# Changing a nanobody against ciliary associated calcium binding coiled-coil 1

The target was ciliary associated calcium binding coiled-coil 1, from the fish Fundulus heteroclitus.

Target sequence: MSGEVAQLKEIRQLKVNKKQEAGFLQDMLPLHLIRELQKHSAEELLHKMENILGFTNHRTCIKEAVLFHYYLSGFSWATEVQFTHTQTCFTMAVLHMLLKNLTEKQMNSVDNMVAFMEAMAAAWHPSPSDEDTCSVLDNDEATELIGYVTKSLILKNRLYGCLFTISTQSHLTGIQRTMQRLNGQDTFTPLEESIFIHLSYKLNQRN

Starting nanobody (VHH) sequence: DVQLQASGGGSVQAGGSLRLSCVASQNISDFIEMGWYRQVPGSQRERVALIDDETIKYAGSVEGRFTISRDNAKNSIYLQMNNLKPEDSAVYYCRAIDNGSYWGQGTQVTVSS

A model of the two together, with the target as the first chain:
């Protein structure tokens, strides 16, 4: 009896959290704020994003550094590829959803890619009865976003997942092989290489 | 209450030109984004052109032929359509975004072979 009630509460909380995550990002990065942020230089943007997202310890905490850099890089990329303010807002919502799938739901890369493609499909082909039925992204824009998300998160799913959950030696060996395989493609940043070093140190301390 | 009034549609021969206008009931500088969309019966509305503070975007099928512009003094956006083709025939809608999404009433464009 109590186990079933606890499971039902967990299921309802997961559904509420999904809605709250979409609303949360919209509350933190509403469309009007994105409009103002896209006018700023890279230095001004960094300072404003730090305050808006609340990552005040990103210079000393690797988890906050990774989170801050993940969102800042996505916003900067959307600006670089000349996404409109609306398209930038959608991009940030997608990046947020995928990160939460990884960190809170511990999704593997296949399941997270499926969730990503479902979000893209919903934005591409909304319900015909909705007056907002037009696509947020055209085919070329969707291709750009898929490429960015794949490189920035999906290929690195285990590295980022291990940062926010418990790692094993098998996980670290797998991450190391992935980093070696992709090394010549400028896929991993110095911060991301530091994640691997951090995880290796943390695992040795636990033992 | 935001109102958008689209006008300037009509019938033209292929290769002709038309200029659509969309007048807003409020200051258009307050909108985050405005644009033109079109719809053929039985299909979804498709994006034709968008304009926001930093960016102008066109559908690939109209790039180089259509030009979106904004005149804040007249609270209007325009779509200059040159070298029109039969496949451009549709109902054209203007749209504005701020806190919500607002649509104008459509204006018919018909291009004869």
């Amino acid at each position: 009896m109590s186990g079933e009630v606890a499971q039902l509460k967990e299921i309802r909380q997961l559904k509420v959290n999904k809605k709250q995550e979409a609303g949360f990002l919209q509350d933190m990065l509403p469309l009007h704020l994105i409009r103002e942020l896209q006018k700023h230089s890279a230095e001004e943007l960094l300072h404003k994003m730090e305050n808006i997202l609340g990552f005040t310890n990103h210079r000393t905490c690797i988890k906050e550094a990774v989170l801050f850099h993940y969102y800042l890089s996505g916003f900067s990329w959307a600006t670089e590829v000349q996404f409109t303010h609306t398209q930038t807002c959608f991009t940030m919502a997608v990046l947020h959803m995928l990160l939460k799938n990884l960190t809170e739901k511990q999704m593997n890369s296949v399941d997270n890619m499926v969730a990503f493609m479902e979000a893209m499909a919903a934005a591409w082909h909304p319900s015909p009865s909705d007056e907002d039925t037009c696509s947020v992204l055209d085919n070329d824009e969707a291709t750009e976003l898929i490429g960015y998300v794949t490189k920035s998160l999906i290929l690195k799913n285990r590295l980022y997942g291990c940062l926010f959950t418990i790692s094993t030696q098998s996980h670290l060996t797998g991450i190391q092989r992935t980093m070696q395989r992709l090394n010549g493609q400028d896929t991993f940043t110095p911060l991301e290489e530091s994640i691997f070093i951090h995880l290796s140190y943390k695992l040795n301390q636990r033992n | 209450d935001v109102q958008l009034q689209a006008s300037g549609g009509g019938s033209v021969q292929a290769g002709g030109s038309l200029r659509l206008s969309c007048v807003a009931s409020q200051n258009i500088s307050d909108f985050i984004e405005m644009g033109w969309y079109r719809q053929v019966p039985g299909s979804q509305r498709e994006r034709v052109a968008l304009i926001d503070d930093e960016t102008i975007k066109y559908a690939g099928s109209v790039e180089g032929r259509f030009t979106i512009s904004r005149d804040n003094a007249k609270n209007s956006i325009y779509l200059q359509m040159n070298n029109l083709k039969p496949e451009d025939s549709a109902v054209y809608y203007c749209r504005a975004i701020d806190n919500g999404s607002y649509w104008g009433q459509g204006t018919q464009v018909t291009v004869s072979s």

The site on the target combined helical residues, including Leu31, His32, Arg35, His85 to Gln87 and Glu141, with loop residues, including Gln82 to Thr84, Asp132, Cys134 and Asp138. The nanobody met it with its framework and its three binding loops, CDR1 to CDR3. Numbering runs sequentially along each chain and follows no antibody scheme.

All structures and effects on binding described here came from computational prediction, not from laboratory tests. Each candidate was built on, and compared with, the best design up to that point, called the baseline.

## CDR1 and CDR2 facing the target's helices

Carrying p.Ile32Gly, the binder formed a predicted interaction far weaker than that of the baseline. In CDR1, Ile32 had rested against the target's Leu31, His32 and His85; with glycine, the complex could not be modelled reliably. Glycine offers no side chain and frees the backbone, so lost packing and a floppier loop were both plausible causes.

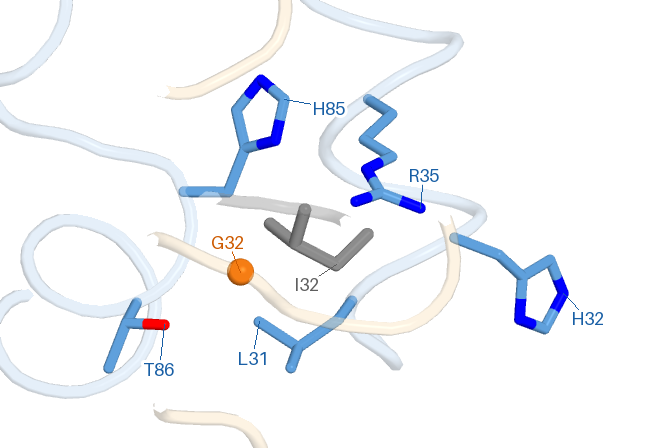
The change p.Ile32Gly beside target Leu31, His32, Arg35, His85 and Thr86, with the old side chain in gray, the new residue in orange and target residues in blue. Each close-up shows one of several predicted models, with close polar atoms joined by dashes; the discussion ignores those that don't recur across predictions.

The change p.Lys57Tyr left the binder's computed hold far looser than the baseline's. Lys57, in CDR2, had formed a salt bridge with target Glu141, hydrogen bonds to Gln87 and the Gln82 backbone, and packing against Thr84 and Glu141. No trustworthy arrangement emerged for the tyrosine, whose uncharged ring probably could not replace a flexible, positive side chain there.

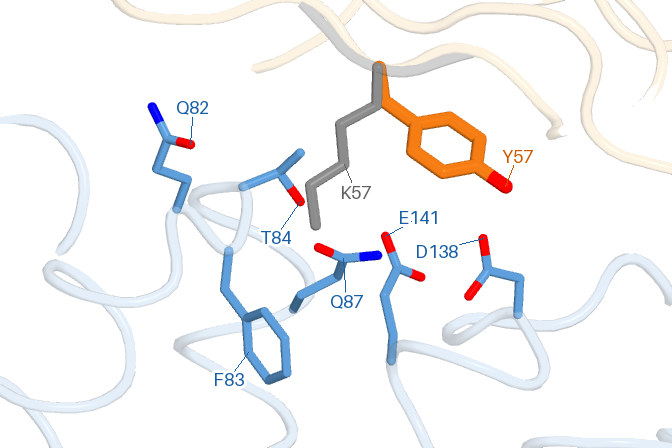
The change p.Lys57Tyr, laid onto the earlier design's pose, with target Gln82, Phe83, Thr84, Gln87, Asp138 and Glu141.

With p.Ser29Lys and p.Glu54Asp together, predicted binding improved over the baseline. Position 29 in CDR1 kept its backbone hydrogen bond to target Arg35. In CDR2, Glu54 had grazed target Lys39 and His85, whereas the shorter aspartate made no lasting contact. Binder Glu33 also lost a hydrogen bond to target Thr84. These contacts did not explain the gain, and neither change could be credited alone. Both entered the baseline.

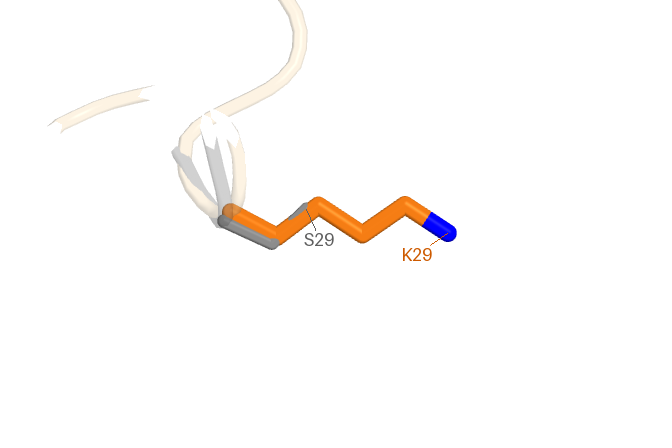
The change p.Ser29Lys, with no target residue near enough to be drawn.

The candidate with p.Phe31Gln and p.Ile97Asn was predicted to bind more loosely than the baseline. Both original residues had made only faint contact. Now Gln31 in CDR1 made a backbone hydrogen bond to target Arg35, and Asn97 in CDR3 hydrogen-bonded to target Thr86. Binder Glu33, Asp53 and Thr55 gained contacts too, but Ile32 lost its packing against the target's Leu31, His32 and His85. The additions apparently did not repay that loss.

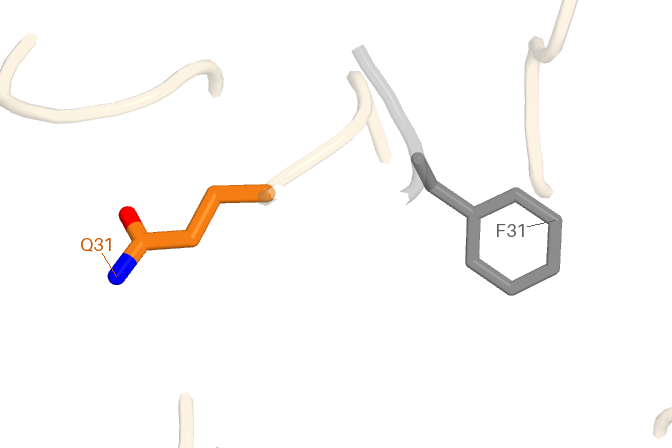
The change p.Phe31Gln, with the old binder laid onto the new pose and no target residue near enough to be drawn.

Carrying p.Asp52Asn and p.Asp53Glu in CDR2, the binder had a far weaker modelled interaction than the baseline. Asp52 had lain against target Thr84 and His85, hydrogen-bonding to the histidine's backbone and side chain, while Asp53 had packed against target Arg35 and formed a salt bridge with it. The candidate could not be placed with confidence. Although both changes were conservative, removing one charge or lengthening its neighbour may have upset a closely fitted polar network.

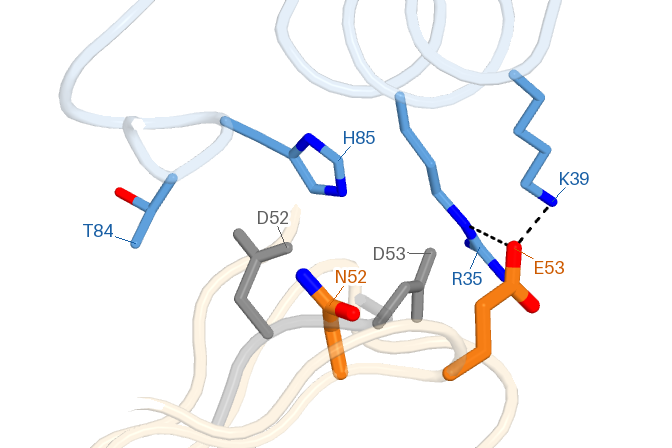
The changes p.Asp52Asn and p.Asp53Glu with target Arg35, Lys39, Thr84 and His85.

Together, p.Ile32Val and p.Asp53Tyr left the predicted grip much looser than the baseline's. Valine shortened the side chain that had met target Leu31, His32, Arg35 and His85, and tyrosine removed the charge paired with Arg35. With no dependable structure for the candidate, and neither change tried alone, either or both could have been responsible.

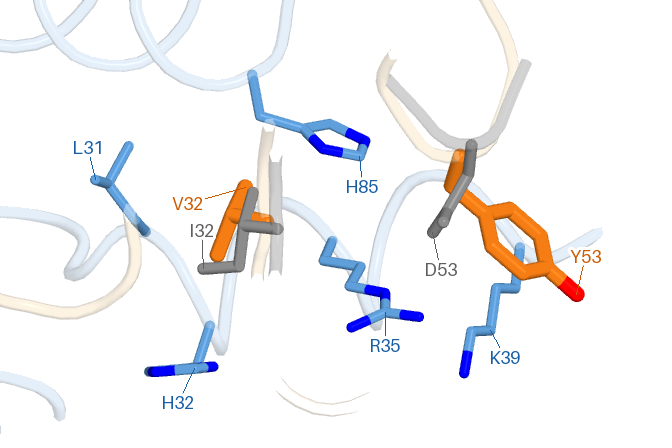
The changes p.Ile32Val and p.Asp53Tyr with target Leu31, His32, Arg35, Lys39 and His85.

With p.Phe31Trp and p.Lys57Tyr, computed binding deteriorated sharply from the baseline, and no reliable complex emerged. Phe31 had only brushed target Arg35, whereas Lys57 had engaged target Gln82, Thr84, Gln87 and Glu141. The tyrosine had already caused a large drop by itself, so it was the likelier cause; tryptophan did not rescue it.

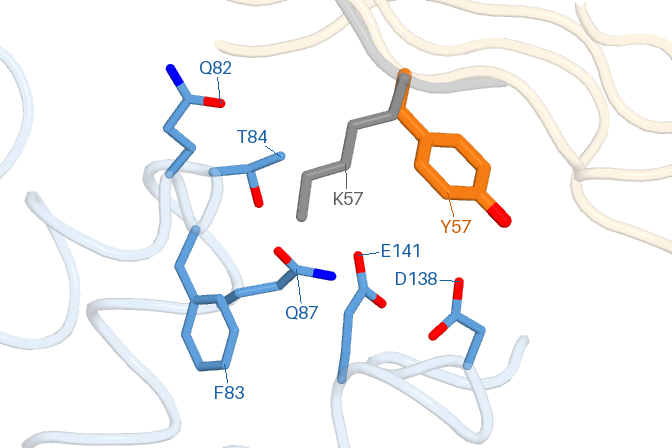
The change p.Lys57Tyr, superimposed on the earlier design's pose, with target Gln82, Phe83, Thr84, Gln87, Asp138 and Glu141.

## CDR3 beside target His32

The p.Asn99His candidate was predicted to be on par with the baseline and was not kept. Asn99 had skimmed target His32, and the larger histidine packed against it, but binder Asp53 lost its packing against target Arg35. The two effects may have cancelled.

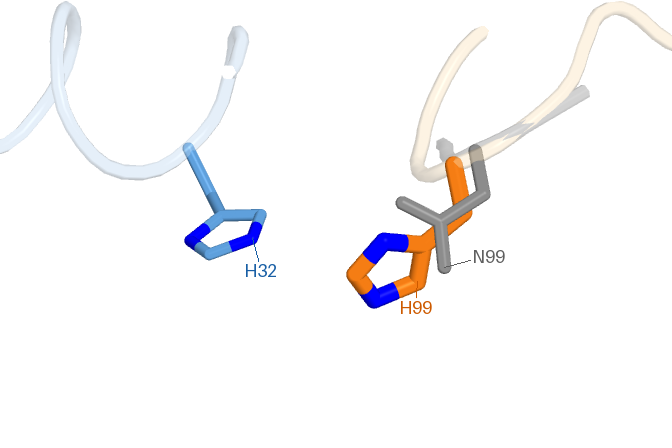
The change p.Asn99His with target His32.

## CDR2 and CDR1 near target Gln82 and Arg35

Carrying p.Lys57Gln, the binder was expected to interact far more weakly than the baseline, and its position on the target became uncertain. Glutamine could in principle donate hydrogen bonds to target Gln82 and Gln87, as lysine had, but it is shorter and cannot form the salt bridge with Glu141. Taken with the tyrosine result, this suggested that the position needed lysine's charge, its reach, or both.

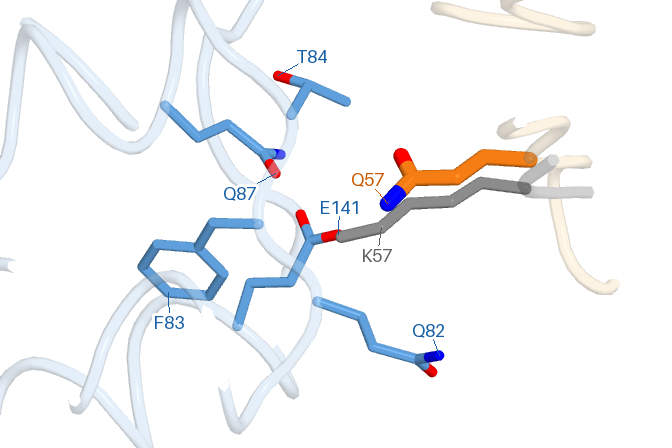
The change p.Lys57Gln with target Gln82, Phe83, Thr84, Gln87 and Glu141.

The change p.Phe31Leu left the modelled hold tighter than the baseline's and was carried forward. Leucine, like phenylalanine, made only glancing contact with target Arg35, so the contacts did not explain the improvement. A smaller hydrophobic side chain may simply have suited the shape of CDR1.

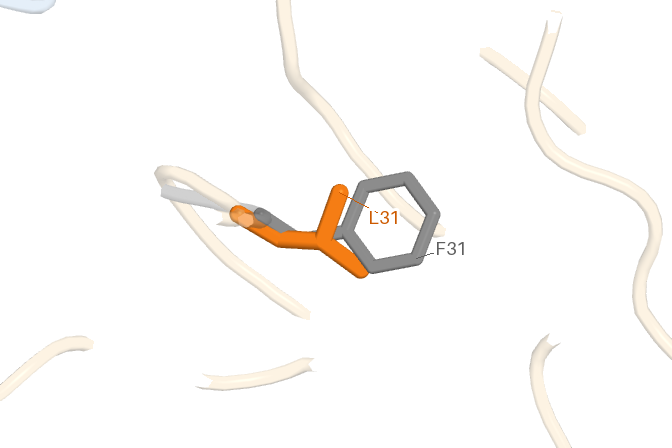
The change p.Phe31Leu, with no target residue close enough to show.

With p.Thr55Ile, predicted binding improved over the baseline, and this change was also kept. Thr55 in CDR2 had lightly touched target Gln82, Phe83 and Thr84. Isoleucine settled against Gln82, and binder Asp52 gained a hydrogen bond to target His85. The larger nonpolar side chain probably fitted this target loop more closely, since even a glutamine offers carbon atoms to pack against.

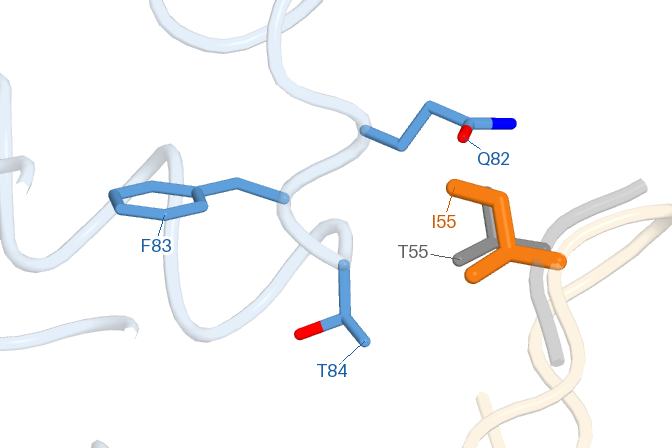
The change p.Thr55Ile with target Gln82, Phe83 and Thr84.

## Around target Asp132 and Thr86

The candidate bearing p.Ser101Asp was computed to bind about as well as the baseline and was not adopted. Ser101 in CDR3 had hydrogen-bonded to target Asp132; aspartate made no stable contact, as might be expected between like charges. Binder Arg95 lost its salt bridge with Asp132 while framework Arg45 gained one, an exchange that may have absorbed the disturbance.

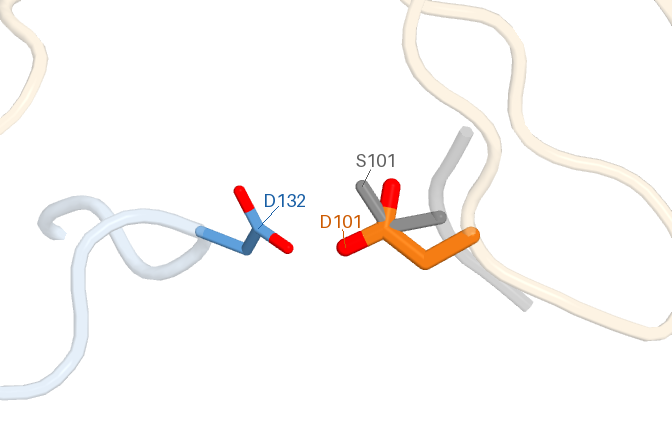
The change p.Ser101Asp with target Asp132.

Carrying p.Glu33Thr and p.Arg95Thr, the binder formed a far weaker predicted interaction than the baseline. In CDR1, Thr33 packed against target Thr84 and hydrogen-bonded to Thr86, both of which Glu33 had scarcely reached. In CDR3, however, Thr95 offered nothing in place of the salt bridge to target Asp132.

The CDR2 contacts shifted as well: Leu50 and Ile55 lost their packing against target Thr84 and Gln82, respectively, and Asp53 traded a hydrogen bond to target His85 for packing. The unreplaced salt bridge was a plausible contributor, but the two changes were not tested separately.

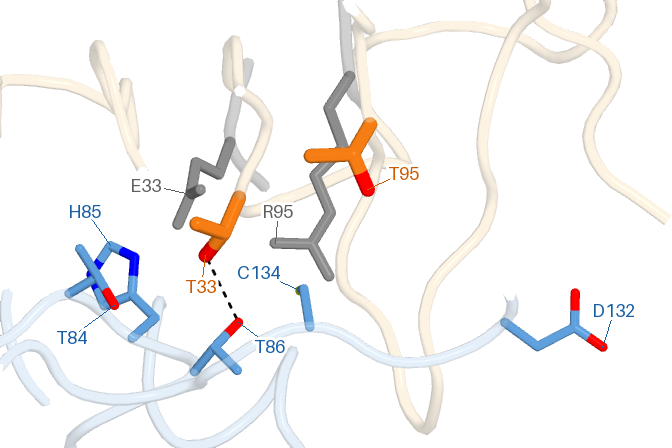
The changes p.Glu33Thr and p.Arg95Thr with target Thr84, His85, Thr86, Asp132 and Cys134.

## Around target Thr84 and His85

The pair p.Leu31Arg and p.Glu33Lys left the expected hold far looser than the baseline's, with no credible placement of the binder. Binder Leu31 had been in marginal contact with target Arg35, and Glu33 with target Thr84 and Thr86, so direct contacts explained little. Making CDR1 much more positive near Arg35 may have caused repulsion or altered the loop.

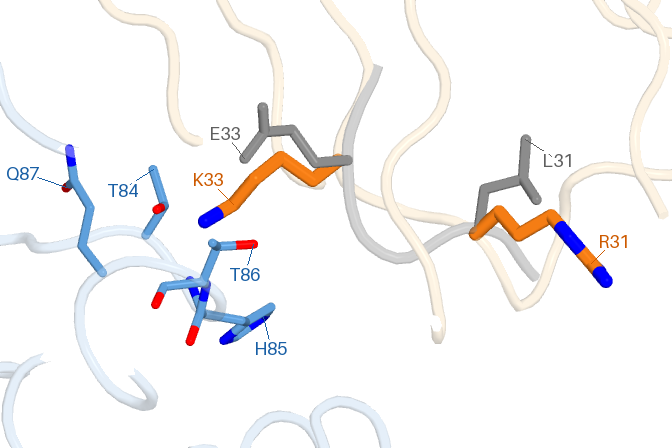
The changes p.Leu31Arg and p.Glu33Lys, laid onto the earlier design's pose, with target Thr84, His85, Thr86 and Gln87.

The p.Asp52Phe candidate was predicted to be a looser binder than the baseline. Its ring lay against target Phe83, Thr84 and His85 but could not make the aspartate's hydrogen bonds to His85. Binder Leu50 and Asp53 also lost their packing against target Thr84 and Arg35, respectively. Broader nonpolar contact seemed a poor exchange for well-placed hydrogen bonds.

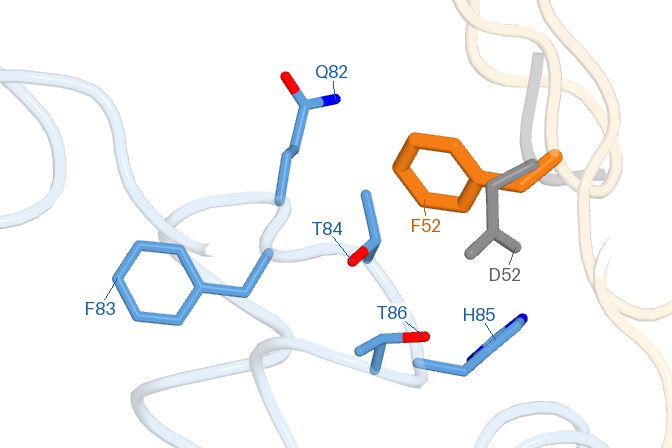
The change p.Asp52Phe with target Gln82, Phe83, Thr84, His85 and Thr86.

## The interface as a whole

The best design carried p.Ser29Lys, p.Phe31Leu, p.Glu54Asp and p.Thr55Ile. It was predicted to bind far better than the starting nanobody, and its interface was modelled with confidence.

Final sequence: DVQLQASGGGSVQAGGSLRLSCVASQNIKDLIEMGWYRQVPGSQRERVALIDDDIIKYAGSVEGRFTISRDNAKNSIYLQMNNLKPEDSAVYYCRAIDNGSYWGQGTQVTVSS

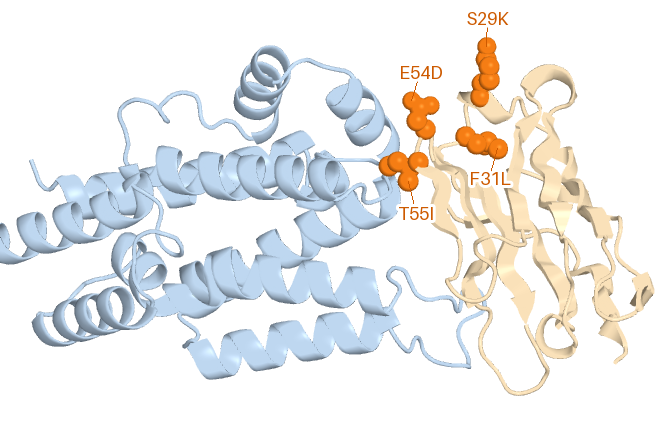
The final complex, with the target in pale blue, the binder in pale orange and side chains that differ from the start as orange spheres.

The predictions favored preserving the central contacts and adjusting their edges. At the centre, that meant hydrophobic Ile32 against target Leu31, His32, Arg35 and His85; short, acidic Asp52 and Asp53 facing target His85 and Arg35; and long, positive Lys57 reaching target Gln82, Gln87 and Glu141. The best design also retained salt bridges from Arg95 to target Asp132 and from Arg47 to target Asp138 and Glu141, with Tyr37 and Trp103 against target Cys134, although those three framework positions were never varied.

At the edges, the predictions favored aliphatic side chains, leucine at binder position 31 and isoleucine at 55, along with Lys29 and Asp54 as a pair. They disfavored glycine at 32, an aromatic ring at 52 and the uncharged replacements tried at 57. On the less certain evidence of paired changes, they also argued against altering Asp53, replacing Glu33 and Arg95 together, or making positions 31 and 33 both positive. New contacts generally brought no predicted benefit when established ones were lost with them.